# Designing a minibinder for a DUF1016 family protein

The target is a DUF1016 family protein from Bacteroidota.

Target sequence: MEKNATNVVLVSEIKTLIEQSKQQLAVVVNATMSELYWRIGKRINQELIHLESNEKYGKQIVATLWRQLESEYGSSFSEKNLRRMMQFAKVFPDEKIVVSMIRNLSWSHIKELLQLDKTNFRVAEYLTLLPPQEVL

Starting binder sequence: SFFKRLKSLLQKQLKKIKKSGNEEKYEIFKKFAKPLRNIFLRYRARRKEEKEENGEDDEEEEELDELIDFLSSV

Here is the predicted structure of the unmutated complex.
């Protein structure tokens, strides 16, 4: 009985240490990735403004961008996530504000609040410019 | 409960900023709160229309109202 109780306490304490370390790492990773995602969204939004004023089929290059990113870096860069990154940078355009605030908000929090805002995100408009796959 | 968790996180951050007396961080917090409040205002309007039709639960609505009031008070 006393040996079993000691083992339970020890295992519980070790599990707590492990989970605390994993949570601390997750916070740092989430903040770093959120800043990256914001910067990606900002850069894509800037490119779309430039291409809209110059060449219309340049928008097709943006539509293929996510396929290359997803192929090279994985499902985190799916079309859906890239649209969230673009929305993120549009809703919160000031880098100083975002960098300061994302230390306490995970990408999961940011996605959830952006999902509540079914506003004027125009990624679908750019995707309709993509050539049919059978041509290639 | 997302609204309550987010309000708690933001209140904690605001308390730290006020304790430090950092005016720059306080101005940044205010500038962040504005677009965030607008998101929740738009969501509340849509949910109110849907909820009026269904006649559902007030608890989450109260949490949303408290979050909006907090963001508006900043």

Every complex described here is a computer model, and every binding outcome is a prediction drawn from those models rather than a measurement.

## The surface around target M101

Step 1. What happens when the binder takes the swap F32W, in its second helix?

Result: The swap is predicted to be very harmful, so the starting sequence remains the working design. Binder F32 lies against target F92, I97, M101 and L105, a hydrophobic patch well suited to a phenyl ring. With W32, the model cannot place the binder reliably. The larger indole ring may not fit the space.

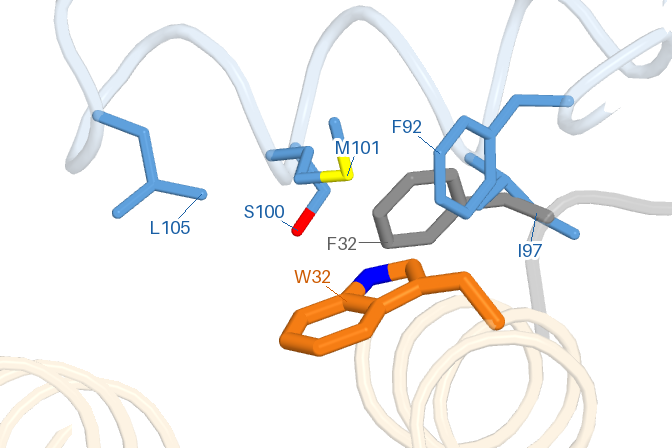
Close-up of F32W near target F92, I97, M101 and L105, with the old side chain gray, the new one orange and target residues blue. Each close-up shows one of several predicted models, with close polar atoms joined by dashes; the text follows the consensus of the predictions, so the two can differ.

Step 2. How does L9I, in the binder's first helix, compare?

Result: It is predicted to be helpful and joins the working design. Binder L9 only grazes target N104, L105 and H109, whereas I9 rests against N104, and binder Q13 gains a hydrogen bond to that same asparagine. Isoleucine is the same size as leucine but branches closer to the backbone, so the benefit probably comes from shape.

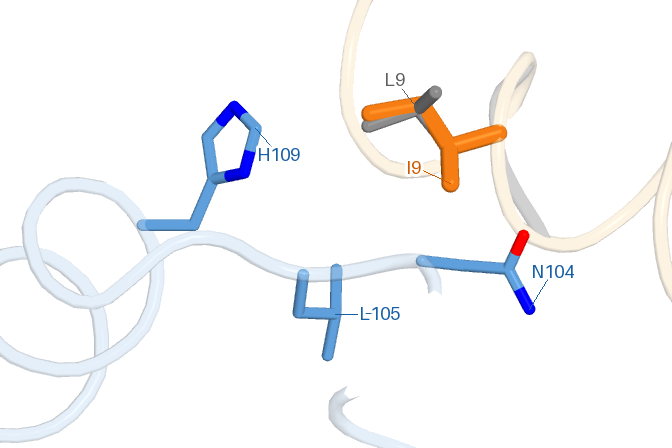
L9I beside target N104, L105 and H109, with the old binder overlaid on the new pose.

Step 3. What follows from F29Y+L36Q, both in the second helix?

Result: The pair is predicted to be severely harmful and is dropped. Binder F29 contacts target M101, and binder L36 contacts target L113, but the variant has no dependable placement. Each swap brings a polar group to a hydrophobic contact, where it could be buried without a hydrogen-bonding partner. Either or both may be responsible.

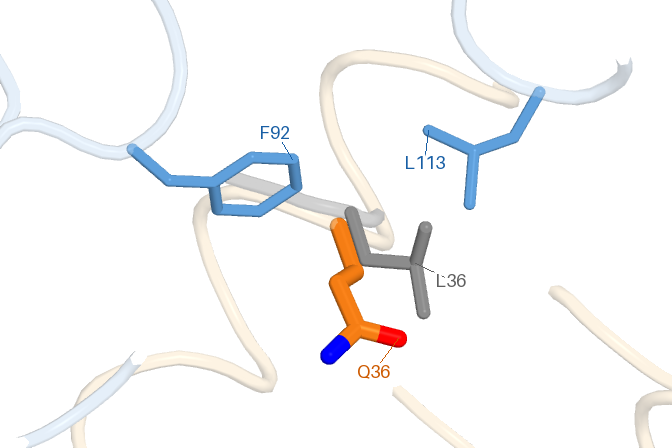
L36Q near target F92 and L113, with the variant overlaid on the earlier design's pose.

Step 4. How does the binder fare with F2L+F29L?

Result: These swaps are predicted to be very harmful, and neither is kept. Binder F2, at the start of the first helix, spans target H109, E112 and L113, while binder F29 meets target M101. With leucines there, the binding arrangement becomes uncertain. Both positions stay hydrophobic, which suggests that ring size or flatness matters at one of them at least.

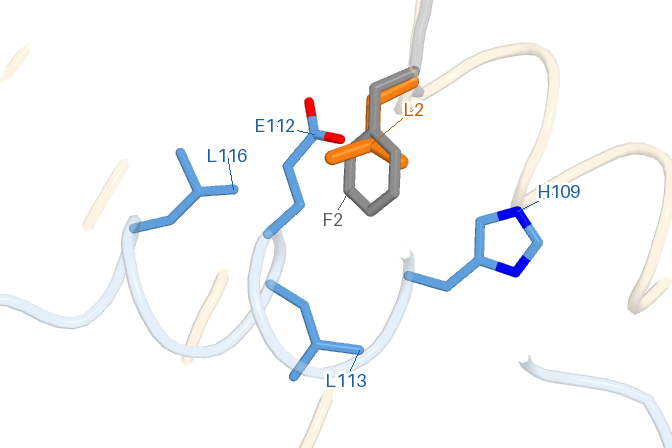
F2L near target H109, E112, L113 and L116, with the variant superimposed on the earlier pose.

Step 5. What is the effect of L10A, in the first helix?

Result: The swap is predicted to be strongly harmful, so L10 stays. It only brushes target M101, yet the alanine variant cannot be positioned with confidence. So faint a contact does not explain the loss. The leucine may support the binder's own core, holding its helices in place.

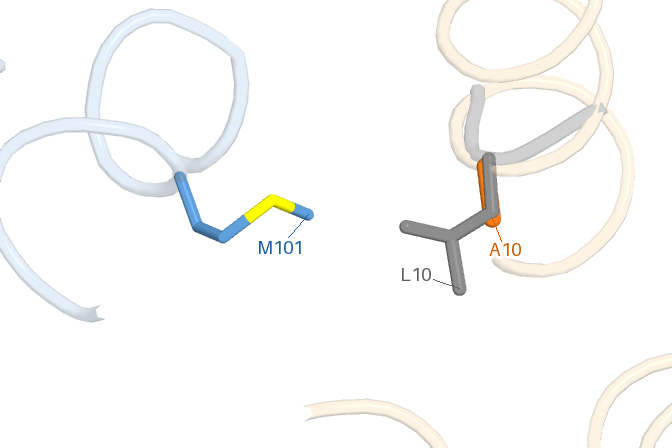
L10A near target M101, with the variant overlaid on the earlier pose.

Step 6. What does F32L+K34D do in the second helix?

Result: The pair is predicted to be harmless but no improvement, so the working design stands. Binder L32 keeps the phenylalanine's contacts with target F92, I97 and M101 and gives up L105, which binder L6 and I9 now reach. Position 34 has no lasting target contact with either charge. Elsewhere, binder I28 leaves target S100, binder F29 leaves target M101, and binder K25 approaches the like-charged target R103. Position 32 seems to accept a smaller side chain more readily than a larger one.

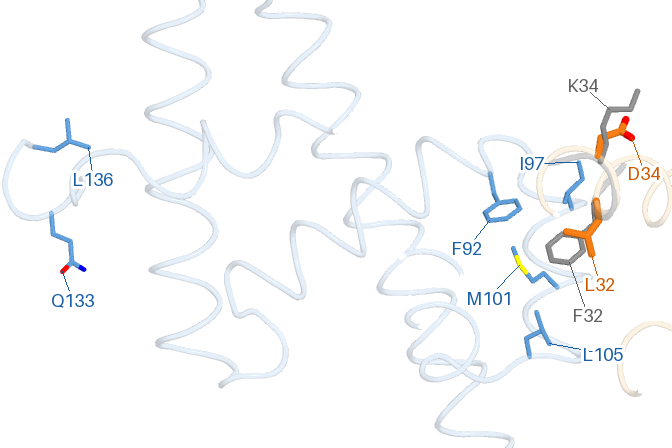
F32L+K34D, shown with target F92, I97, M101, L105, Q133 and L136.

## Target L116, N104 and F92

Step 7. Farther along the second helix, what comes of Y43W?

Result: The prediction is that it is very harmful, and Y43 is retained. The tyrosine lies against target L116, while the tryptophan variant yields no trustworthy complex. Both rings can cover a leucine, so the trouble may be the indole's bulk or the loss of the tyrosine hydroxyl.

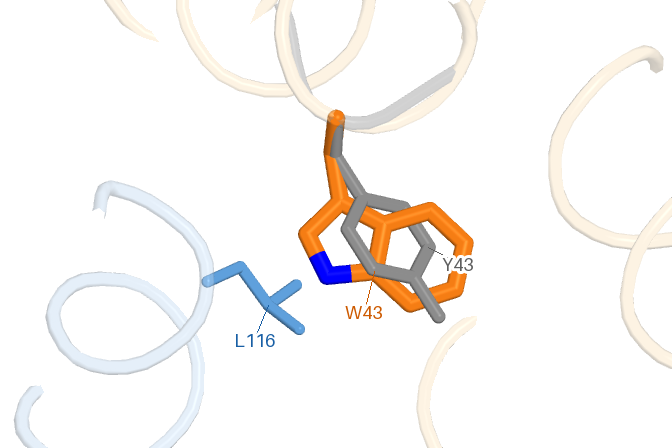
Y43W beside target L116, with the variant superimposed on the earlier pose.

Step 8. How does Q13K+P35I, with a swap in each helix, turn out?

Result: It is predicted to be neutral and is not carried forward. Binder K13 still lies against target M101 and N104 but lacks glutamine's hydrogen bond to N104. Binder I35 contacts target F92, as the proline does. Target L105 trades binder F32 for I9, and binder F40 gains target L113. These gains and losses may roughly cancel.

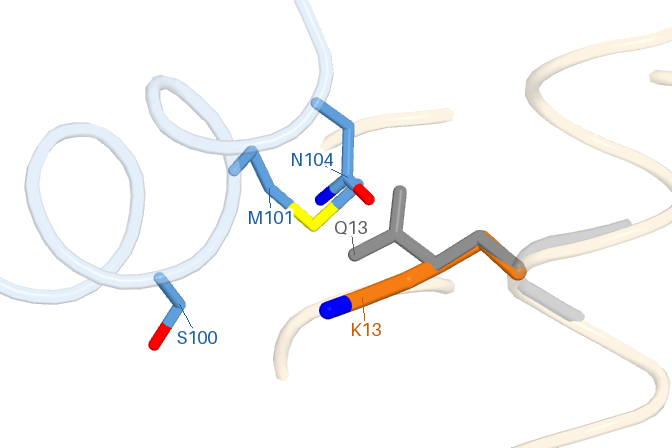
Q13K beside target S100, M101 and N104.

Step 9. What about Q13M+P35I?

Result: This pair is predicted to be helpful, and both swaps enter the working design. Binder M13 contacts target M101 and N104 without the hydrogen bond, and binder I35 meets target F92. Binder I17 and K25 now reach target M101, and binder I9 shifts from target N104 to L105. Binder I28 and K31 lose target S100 and I97, respectively.

Only position 13 differs from step 8, so methionine is favored over lysine, plausibly because an uncharged chain suits the neighborhood of target M101. Isoleucine should make a more regular helix than proline, but the contribution of P35I is not isolated.

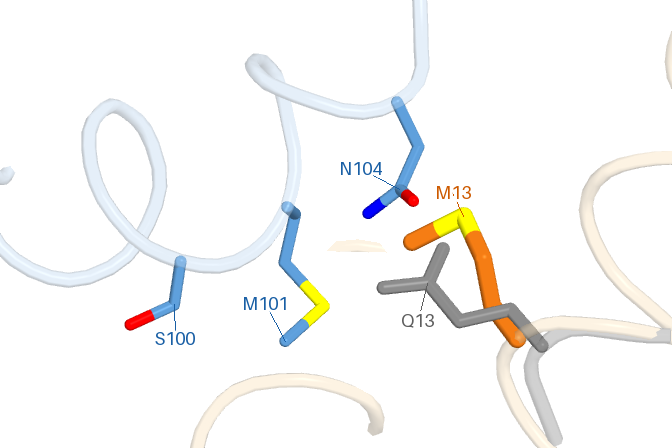
Q13M beside target S100, M101 and N104.

## The patch from target F92 to L113

Step 10. What happens with F2I+L36R?

Result: The combination is predicted to be severely harmful and is set aside. In the working design, binder F2 covers target H109, E112, L113 and L116, and binder L36 touches target F92 and L113. The variant has no reliable bound position. Isoleucine offers less surface than the ring, and arginine puts a charge among hydrophobic residues. This echoes steps 3 and 4, though neither position is tested alone.

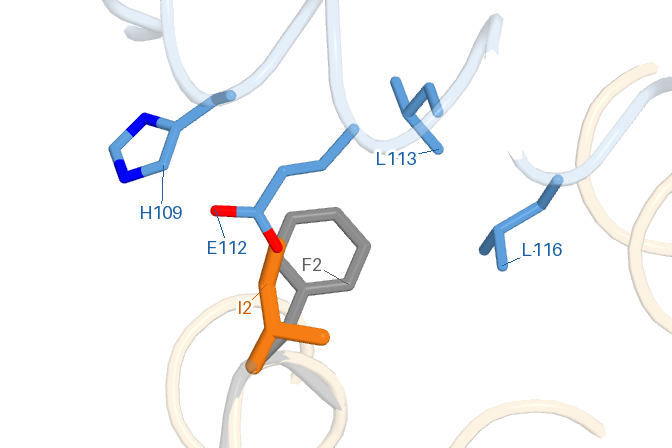
F2I near target H109, E112, L113 and L116, with the variant overlaid on the earlier pose.

Step 11. How do the neighboring swaps I35L+L36F perform?

Result: They are predicted to be very harmful, leaving the working design unchanged. Binder L35 still meets target F92, while binder F36 keeps F92 and L113 and extends to M101 and L105. Binder I9 regains target N104, but binder M13, I17 and K25 all lose target M101. The new ring may crowd the interface, although the altered branching at position 35 could also matter. Reaching more of the target does not ensure a better predicted fit.

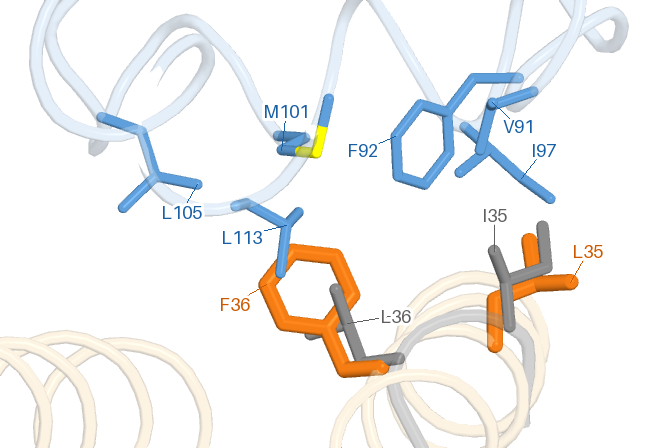
I35L+L36F among target V91, F92, I97, M101, L105 and L113.

Step 12. What is the outcome of F32I+I35T?

Result: This pair is predicted to be strongly harmful and is discarded. Binder F32 contacts target F92, I97, M101 and I102, of which I32 keeps only I97 and M101. Binder T35 still touches target F92 but brings a hydroxyl to its nonpolar ring. Binder M13, I17 and K25 again leave target M101, while binder I9 gains target N104 and binder K31 gains target I97. Poorer hydrophobic coverage of F92 is a plausible cause, and both swaps could contribute.

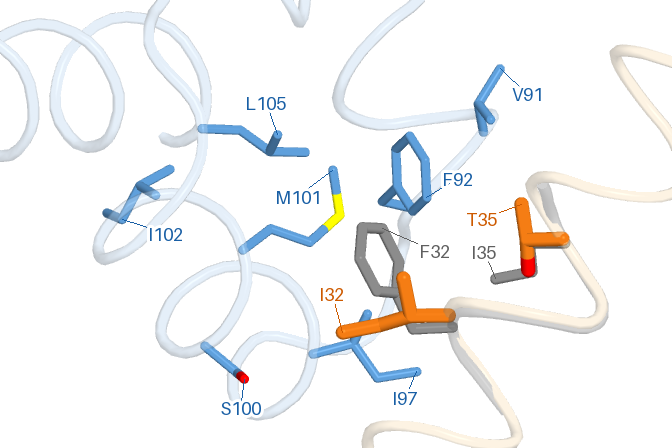
F32I+I35T among target V91, F92, I97, S100, M101, I102 and L105.

## The interface margins and adjoining contacts

Step 13. What does K48R, in the second helix, change?

Result: It is predicted to be harmless, with no advantage, so K48 stays. Neither side chain makes a persistent contact with the target. Both are long and positively charged, so the target probably sees little difference.

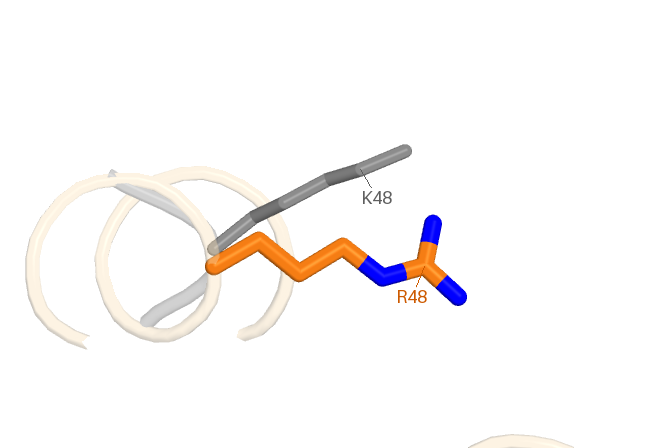
Close-up of K48R, with no target residue near enough to draw.

Step 14. How does the first helix respond to F3V+S8P?

Result: The pair is predicted to be helpful and becomes part of the working design. Binder F3 touches target L116, whereas V3 has no stable target contact, and position 8 has none before or after. Binder M13, I17 and K25 also lose target M101, so that loss alone is unlikely to explain steps 11 and 12.

The contacts do not account for the gain. Proline lacks a backbone hydrogen-bond donor and might reshape the helix, but neither swap can be credited separately.

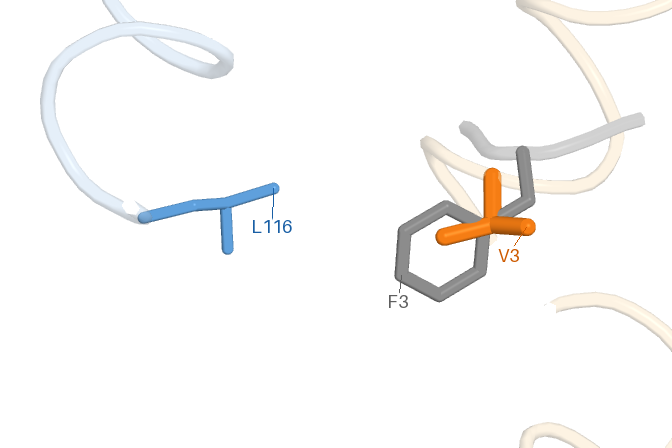
F3V beside target L116.

Step 15. What results from K25E+F32L, in the second helix?

Result: The swaps are predicted to make essentially no difference and are not adopted. Binder L32 contacts target F92, I97 and M101, just as F32 does. Binder K25 has no lasting target contact, and E25 only skims target R103, perhaps too lightly for their opposite charges to matter. New contacts join binder I9 to target N104, binder K31 to target I97, and binder L36 to target F92. As in step 6, leucine appears to be an adequate substitute at position 32.

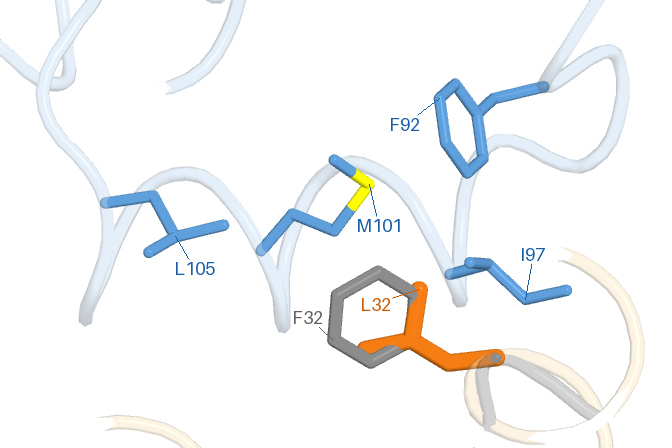
F32L among target F92, I97, M101 and L105.

Step 16. How does F40A+E53K, also in the second helix, compare?

Result: It is predicted to be harmful, and the working design is kept. Binder F40 lies across target L113 and L116, and A40 holds neither. Position 53 stays clear of the target with either charge. Binder I39 picks up target L116, and binder M13 and F29 reach target M101, but the salt bridge from binder E24 to target K96 disappears. Removing the ring from the leucines is the likelier cause, though the charge reversal cannot be excluded.

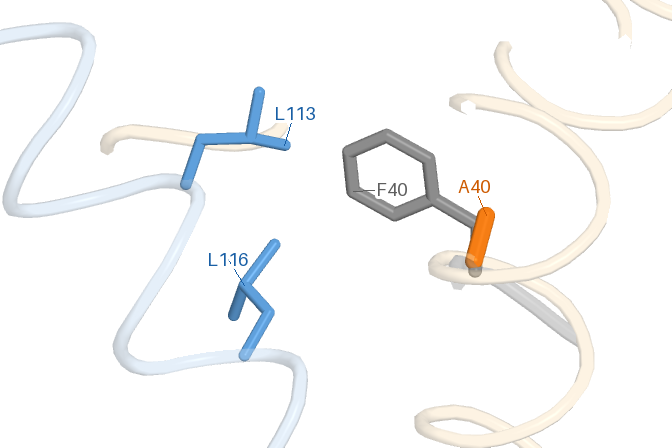
F40A beside target L113 and L116.

Step 17. What does K12N+N38P, with a swap in each helix, bring?

Result: These swaps are predicted to be harmful and are left out. Neither position holds a target contact before or after. Binder L36 gains target F92, and binder R42 gains a hydrogen bond to target T119, so the contacts do not explain the decline. Proline at 38 could distort the middle of the main binding helix. Any such cost would depend on location, since the variant carrying P8 fares well.

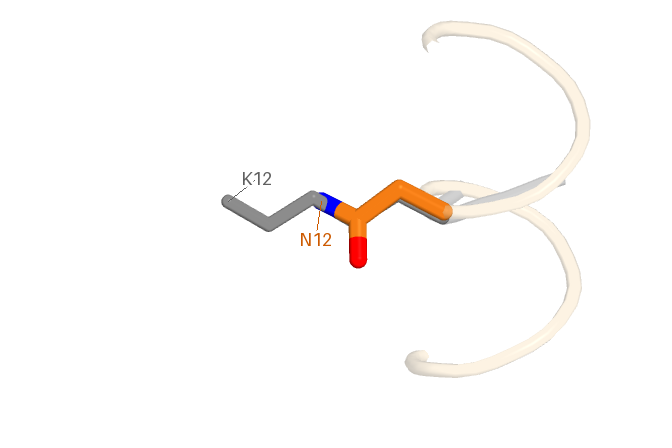
Close-up of K12N, with no target residue close enough to show.

## What the target wants from a binder

The best design overall comes from step 14 and carries F3V+S8P+L9I+Q13M+P35I. It is predicted to bind far better than the starting design, and its interface is modeled with confidence.

Final binder sequence: SFVKRLKPILQKMLKKIKKSGNEEKYEIFKKFAKILRNIFLRYRARRKEEKEENGEDDEEEEELDELIDFLSSV

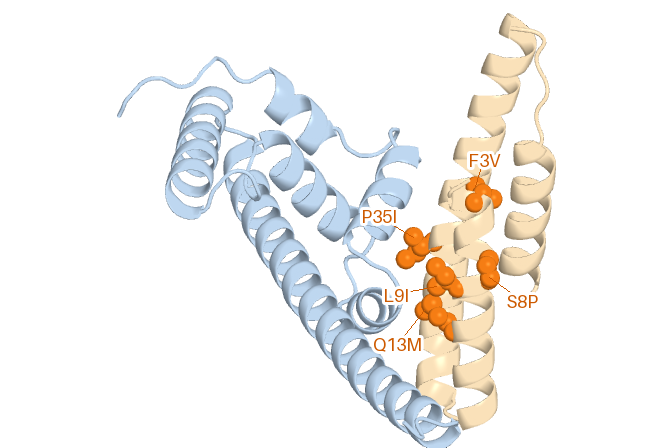
The whole final complex, with the target pale blue, the binder pale orange and the side chains that differ from the start as orange spheres.

The predictions favor a largely hydrophobic binding face with closely matched side-chain sizes. Binder position 32 covers target F92, I97 and M101 and takes phenylalanine or leucine, with I28 against target K96 and I97 and I35 against target F92. Binder F2, L36, I39, F40 and Y43 cover the region of target L113 and L116, where the models favor keeping the rings at 2, 40 and 43 and leucine at 36. Along target L105 and N104, they favor isoleucine at binder position 9 and methionine over lysine at 13.

Charged residues border this face in the final model. Binder R5, E24 and R42 form salt bridges with target E112, K96 and D117, respectively, and binder R46 hydrogen-bonds to the backbone of target L116. The value of these individual pairings is untested.

The clearest swaps to avoid, according to the predictions, are tryptophan at binder position 32 or 43 and alanine at 10. Paired swaps also argue, less decisively, against replacing binder F2 or F29, placing a polar, charged or bulkier residue at 36, combining isoleucine at 32 with threonine at 35, trimming F40, or putting proline at 38.